Researcher: The target is a bacterial DUF4440 domain-containing protein: MTELSDSALPADLDRVLRDYERAWRAGDAKAIASLFTEDGVLLQNHRPPIRGRPAIQAVYEGQPGSPLRLRALAYAGGDTVGYIVGGYRYGDAPHDIGKFTITLQRAPGKHWLISSDMDSMNAPPKPRPAPDTPAPTKTPPGSH

The starting nanobody, numbered sequentially like the target, is: EVQLVESGGGLVQAGGSLRLSCVASGIDVEDAFLAWYRQPPGNERDWVATIWGDFTSYADSVKGRFTVSRDNAKNTLYLQMNSLEPEDTATYYCWDMQDNIWGQGTLVTVSS

Modeller: All structures and binding effects here are computed, and none has been tested experimentally.

Researcher: The first step is F33→L + M97→F + Q98→E. Binder F33 in CDR1 touches target Y90, I97 and M121. In CDR3, M97 touches target Y90, while Q98 meets target M121 and hydrogen-bonds to H46. Beneficial, detrimental or neutral?

Modeller: Beneficial, by prediction, so this becomes the current lead. L33 and F97 keep the old partners, while E98 hydrogen-bonds to target N45 and, through its backbone, R47. Those bonds may help, but no single mutation can be credited.

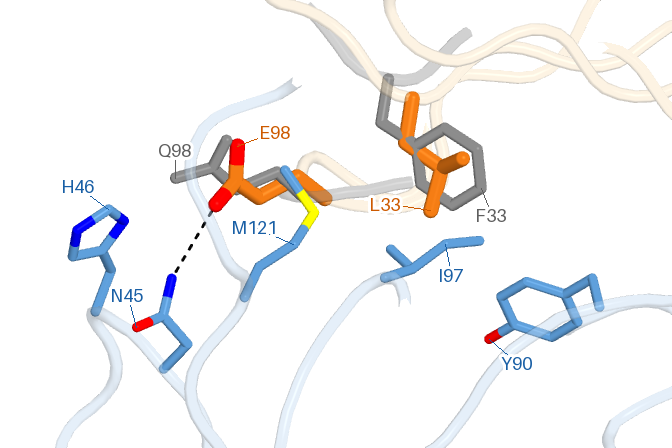
Q98→E and F33→L near target N45, H46, Y90, I97 and M121, with old side chains gray, new ones orange and target residues blue. Only one of the repeated predictions is pictured each time, with dashes for its possible hydrogen bonds; the text goes by what most predictions agree on, which may be fewer bonds.

Researcher: Binder L33 and F97 share target Y90. With L33→I + F97→K, what happens to binding?

Modeller: Predicted binding decreases sharply, and the lead stays. No reliable pose emerges. Branching near the backbone or a charge on a hydrophobic surface could be responsible.

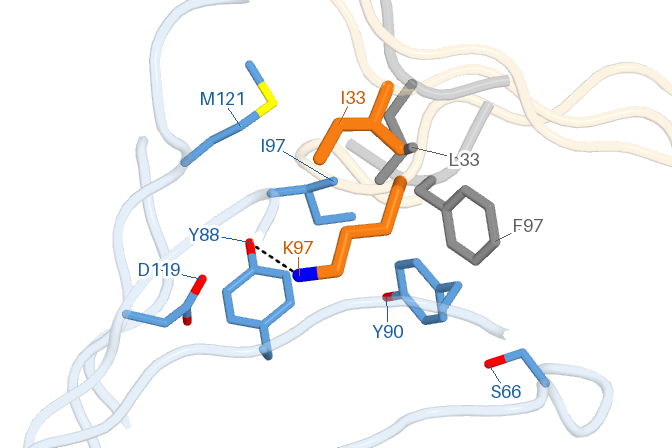
L33→I + F97→K near target S66, Y90, I97 and M121.

Researcher: Binder E98 bonds to target N45 and R47. What does E98→T do to the strength of the complex?

Modeller: It greatly weakens the modelled complex, so E98 stays. The binder cannot be placed with confidence. Threonine may be too short to reach that loop.

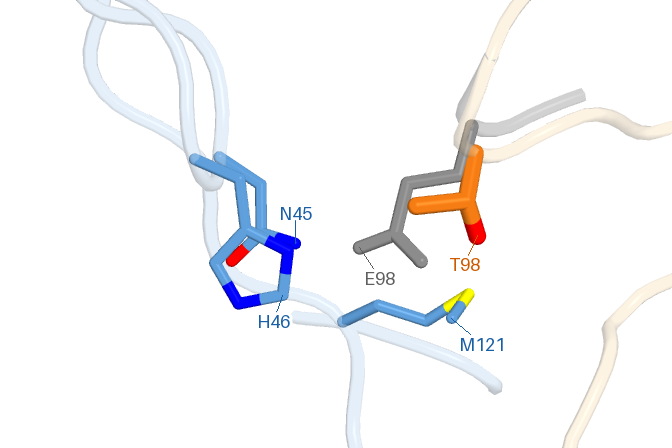
E98→T beside target N45, H46 and M121.

Researcher: In CDR2, F55 rests against target P94, H95 and P125. Is the F55→V variant a stronger binder or a weaker one?

Modeller: A stronger one, as predicted, and it becomes the current lead. Valine keeps only target P94, and binder CDR1 loses its contacts with target K126. The contacts don't explain the gain.

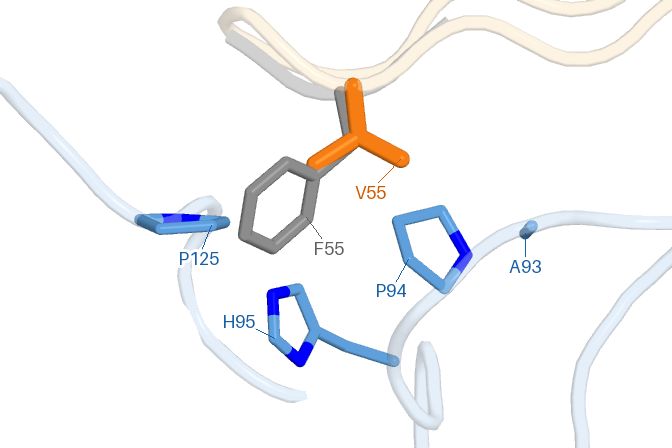
F55→V beside target P94, H95 and P125.

Researcher: Also in CDR2, W52 lies against target I97 and N122 through P125. With W52→Y, is binding predicted to drop?

Modeller: No, it's predicted to rise, and Y52 joins the lead. Tyrosine contacts target I97 and M121 through P124, and hydrogen-bonds to the N122 backbone. It probably benefits from combining aromatic packing with a polar anchor.

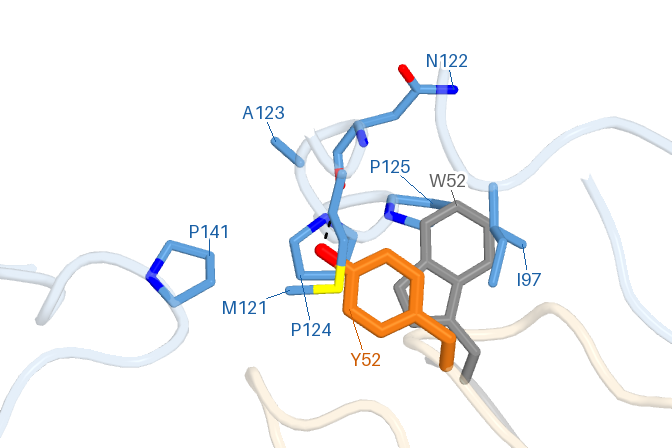
W52→Y beside target I97 and M121 through P125.

Researcher: Binder E98 now bonds to target N45, H46 and R47 and touches M121. Its neighbour D99 forms a salt bridge with target R47. Would E98→M + D99→N lose grip?

Modeller: No, its predicted grip stays about the same, and the lead is unchanged. M98 keeps the backbone bond to target R47 and the M121 contact, while N99 only grazes R47. Neither negative charge seems essential.

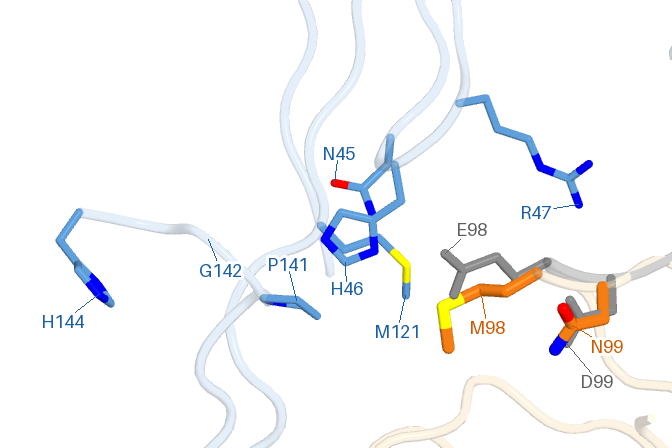
E98→M + D99→N near target N45, H46, R47 and M121.

Researcher: Binder L33 touches target I97 and M121, CDR2's Y58 bonds through its backbone to target D92, and binder D99 pairs with target R47. Is L33→D + Y58→M + D99→Q beneficial, detrimental or neutral?

Modeller: Strongly detrimental in the prediction, so the lead holds. There is no trustworthy pose to inspect, though burying aspartate against hydrophobic residues is a plausible cost.

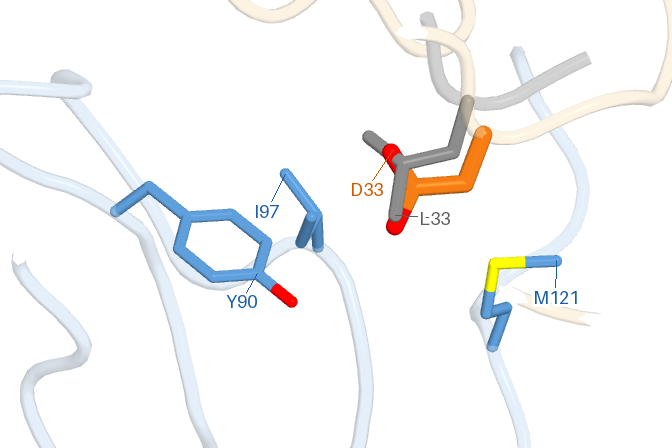
L33→D near target Y90, I97 and M121.

Researcher: L33→P + D99→Y alters that same hydrophobic contact and salt bridge. What happens to binding?

Modeller: Predicted binding decreases, and neither mutation is kept. The binder shifts, with P33 touching only target M121 and Y99 meeting target R128 and P131. Proline may cover the hydrophobic patch less well, but its effect isn't isolated.

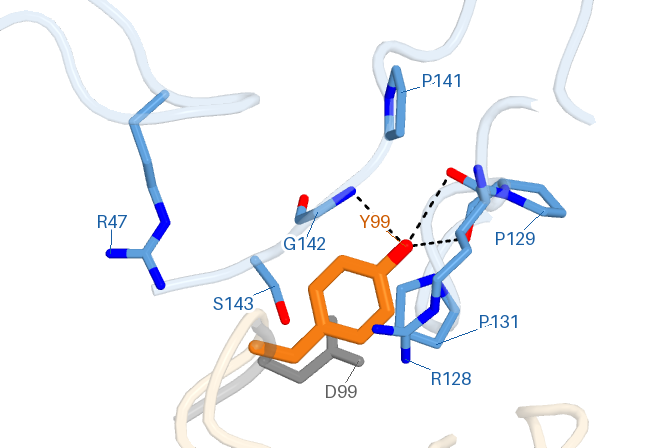
D99→Y near target R47, R128 and P131, with the old binder laid onto the new pose.

Researcher: Binder Y52 bonds to target N122, CDR2's D54 touches target P125, and binder E98 holds the target's N45 to R47 loop. What does Y52→L + D54→K + E98→L do to the complex?

Modeller: It's predicted to weaken it greatly, so the lead stays. L52 retains only target I97 and M121, K54 finds no stable partner, and L98 loses the bonds to target N45 and H46. Methionine lost those too without evident harm, so the CDR2 mutations or leucine's shape at 98 are likelier causes.

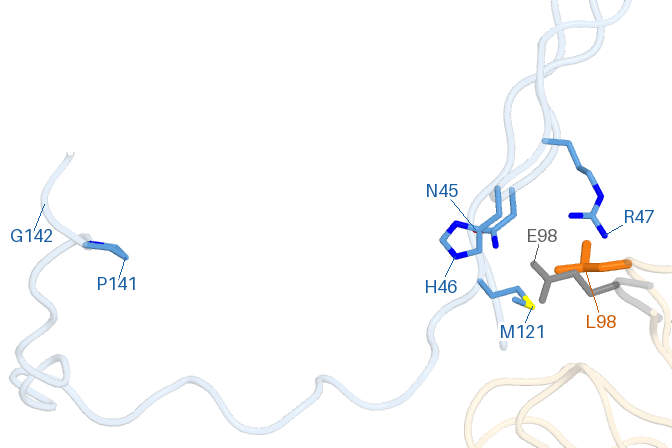
E98→L beside target N45, H46, R47 and M121.

Researcher: CDR2's G53 just brushes target P124 and P125, and CDR3's N100 hardly reaches target V59, E61 and Q63. Does G53→Y + N100→K give a stronger binder or a weaker one?

Modeller: A stronger predicted binder, which becomes the current lead. Y53 settles on target A123 and P124, as binder Y52 gives up P124. K100 lies against target V59 and hydrogen-bonds to Q63. Both larger side chains appear to reach underused surface, and either could supply the gain.

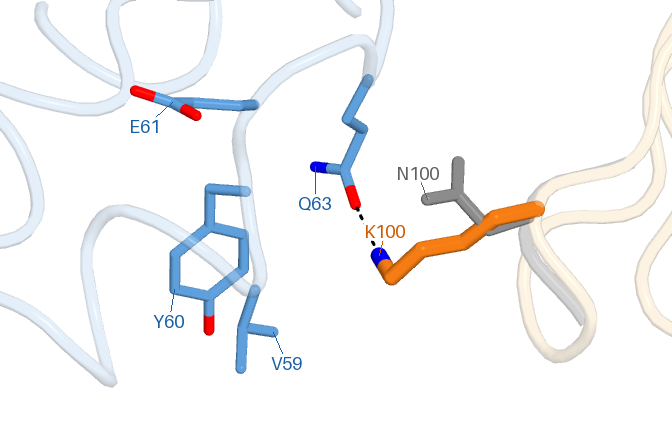
N100→K beside target V59, Y60, E61 and Q63.

Researcher: Binder Y52 still touches target I97 and M121 and bonds to N122. Assuming Y52→D, is binding predicted to drop?

Modeller: Yes, it's predicted to drop steeply, so Y52 stays. Aspartate scarcely meets target I97, and binder D99 loses its salt bridge. A short, charged side chain probably cannot replace a ring on this hydrophobic patch.

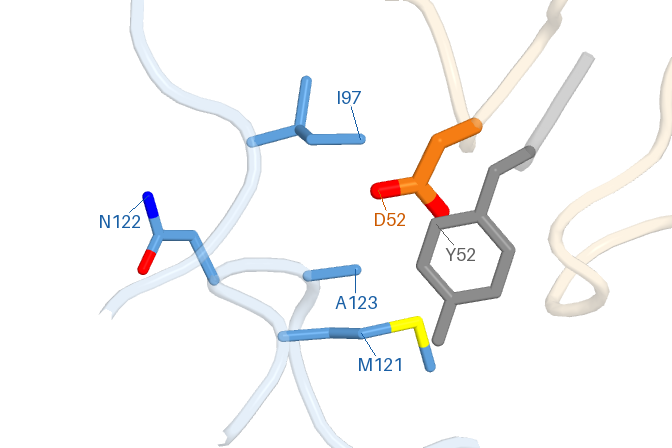
Y52→D beside target I97, M121, N122 and A123.

Researcher: CDR2's S57 hydrogen-bonds to the target's Y90 backbone and touches D92 and A93. Would the S57→H variant lose grip?

Modeller: Yes, its modelled grip loosens greatly, and S57 stays. Histidine contacts target Y90 through D92 and hydrogen-bonds to D92, but binder Y58 and framework K63 both lose that aspartate. The added bulk seems to displace useful neighbouring contacts.

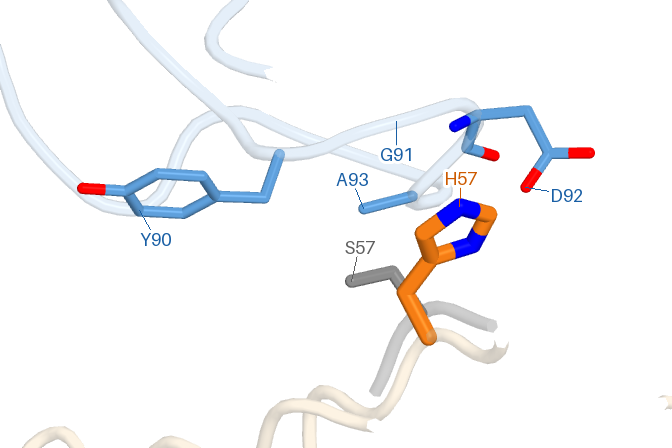
S57→H beside target Y90 through A93.

Researcher: Binder S57 sits against that loop, while F97 touches target S66 and Y90, and binder D99 pairs with target R47. Which label fits S57→F + F97→L + D99→W: beneficial, detrimental or neutral?

Modeller: Detrimental, by a large predicted margin, so the lead holds. F57 touches target Y90 and A93 without serine's bond, L97 keeps target Y90, and W99 only skims target R47. Binder Y58 and K63 again lose target D92, suggesting crowding at 57, as with histidine.

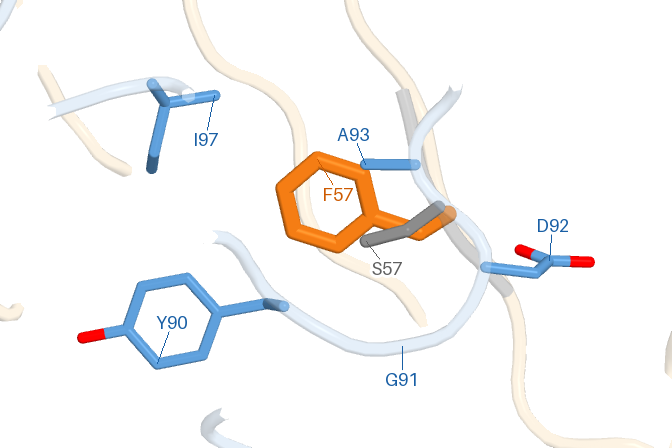
S57→F near target Y90 through A93 and I97.

Researcher: And with F97→L alone, replacing the ring against target S66 and Y90, what happens to binding?

Modeller: Predicted binding stays about level, and the lead keeps F97. Leucine loses target S66 but holds Y90, which apparently suffices. That points to the other mutations for the previous step's loss.

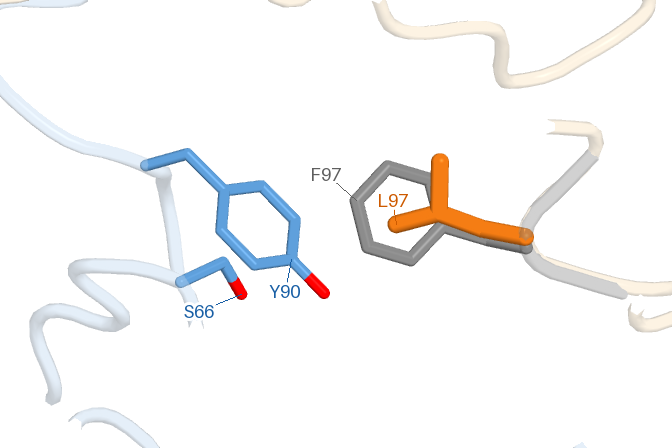
F97→L beside target S66 and Y90.

Researcher: Binder S57, D99 and K100 make polar contacts with target Y90, R47 and Q63, respectively. What does S57→A + D99→N + K100→R do to the strength of the complex?

Modeller: Nothing notable in the prediction, so the lead stays. A57 touches target G91 and A93, N99 has little contact with target R47, and R100 bonds to the target's V59 backbone. Small size at 57 seems to matter more than the hydroxyl.

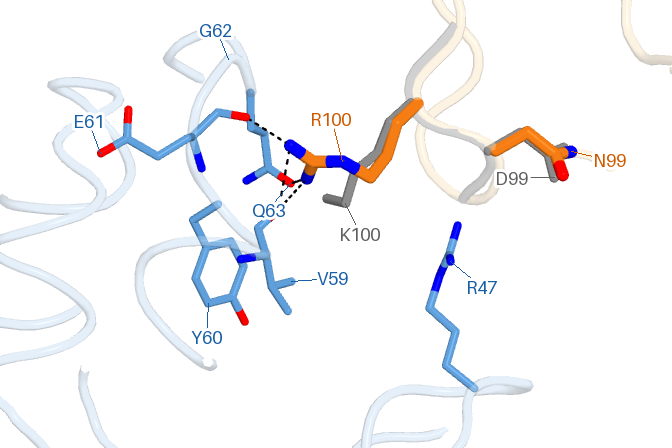
K100→R and D99→N near target R47 and V59 through Q63.

Researcher: Binder L33 and Y52 share target I97 and M121, and binder S57 bonds to target Y90. Is L33→V + Y52→F + S57→K a stronger binder than the current lead, or a weaker one?

Modeller: A much weaker one, by prediction, and it isn't kept. Without a dependable pose, the cause is uncertain. Lysine may crowd position 57, phenylalanine lacks tyrosine's hydroxyl, and valine has less reach than leucine.

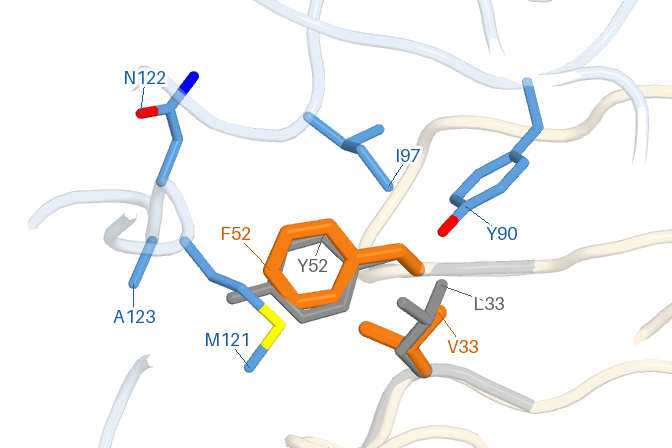
Y52→F and L33→V near target I97, M121 and N122, with the variant laid onto the earlier design's pose.

Researcher: Which design is best overall?

Modeller: The current lead, carrying F33→L + W52→Y + G53→Y + F55→V + M97→F + Q98→E + N100→K. Its interface is modelled with confidence, and it is predicted to bind far better than the start: EVQLVESGGGLVQAGGSLRLSCVASGIDVEDALLAWYRQPPGNERDWVATIYYDVTSYADSVKGRFTVSRDNAKNTLYLQMNSLEPEDTATYYCWDFEDKIWGQGTLVTVSS

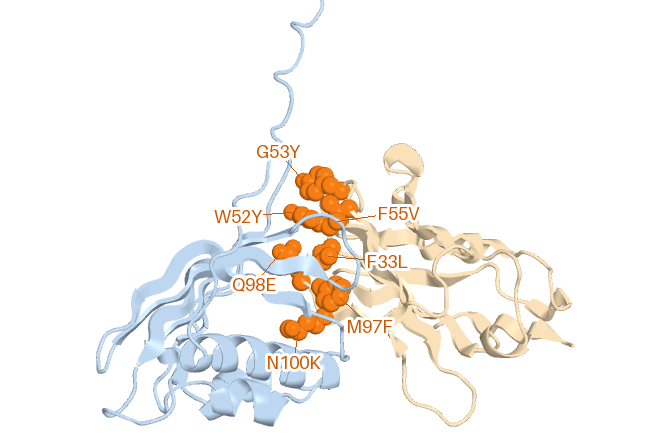
The final complex, with the target pale blue, the binder pale orange and side chains that differ from the start as orange spheres.

Researcher: What does this target want from a binder?

Modeller: The predictions favor hydrophobic cover for the target's strand residues Y90, I97 and M121. On the binder, that means leucine at 33, valine at 55, phenylalanine or leucine at 97, and tyrosine at 52, which also bonds to the target's N122 backbone. They favor serine or alanine at 57, apparently leaving room for binder Y58 and K63 to reach target D92.

At binder 98, long, unbranched glutamate or methionine suits the target's N45 to R47 loop, while the salt bridge from 99 looks dispensable. Binder Y53 and K100, favored as a pair, extend the interface. Binder Y37, W47, W95 and W102 cover target P64 and P67, though no step tests them.

The predictions argue most directly against aspartate at 52, bulk at 57 and threonine at 98. Charge at 33 or 97 and proline at 33 also look unfavorable, but that evidence comes only from combined mutations.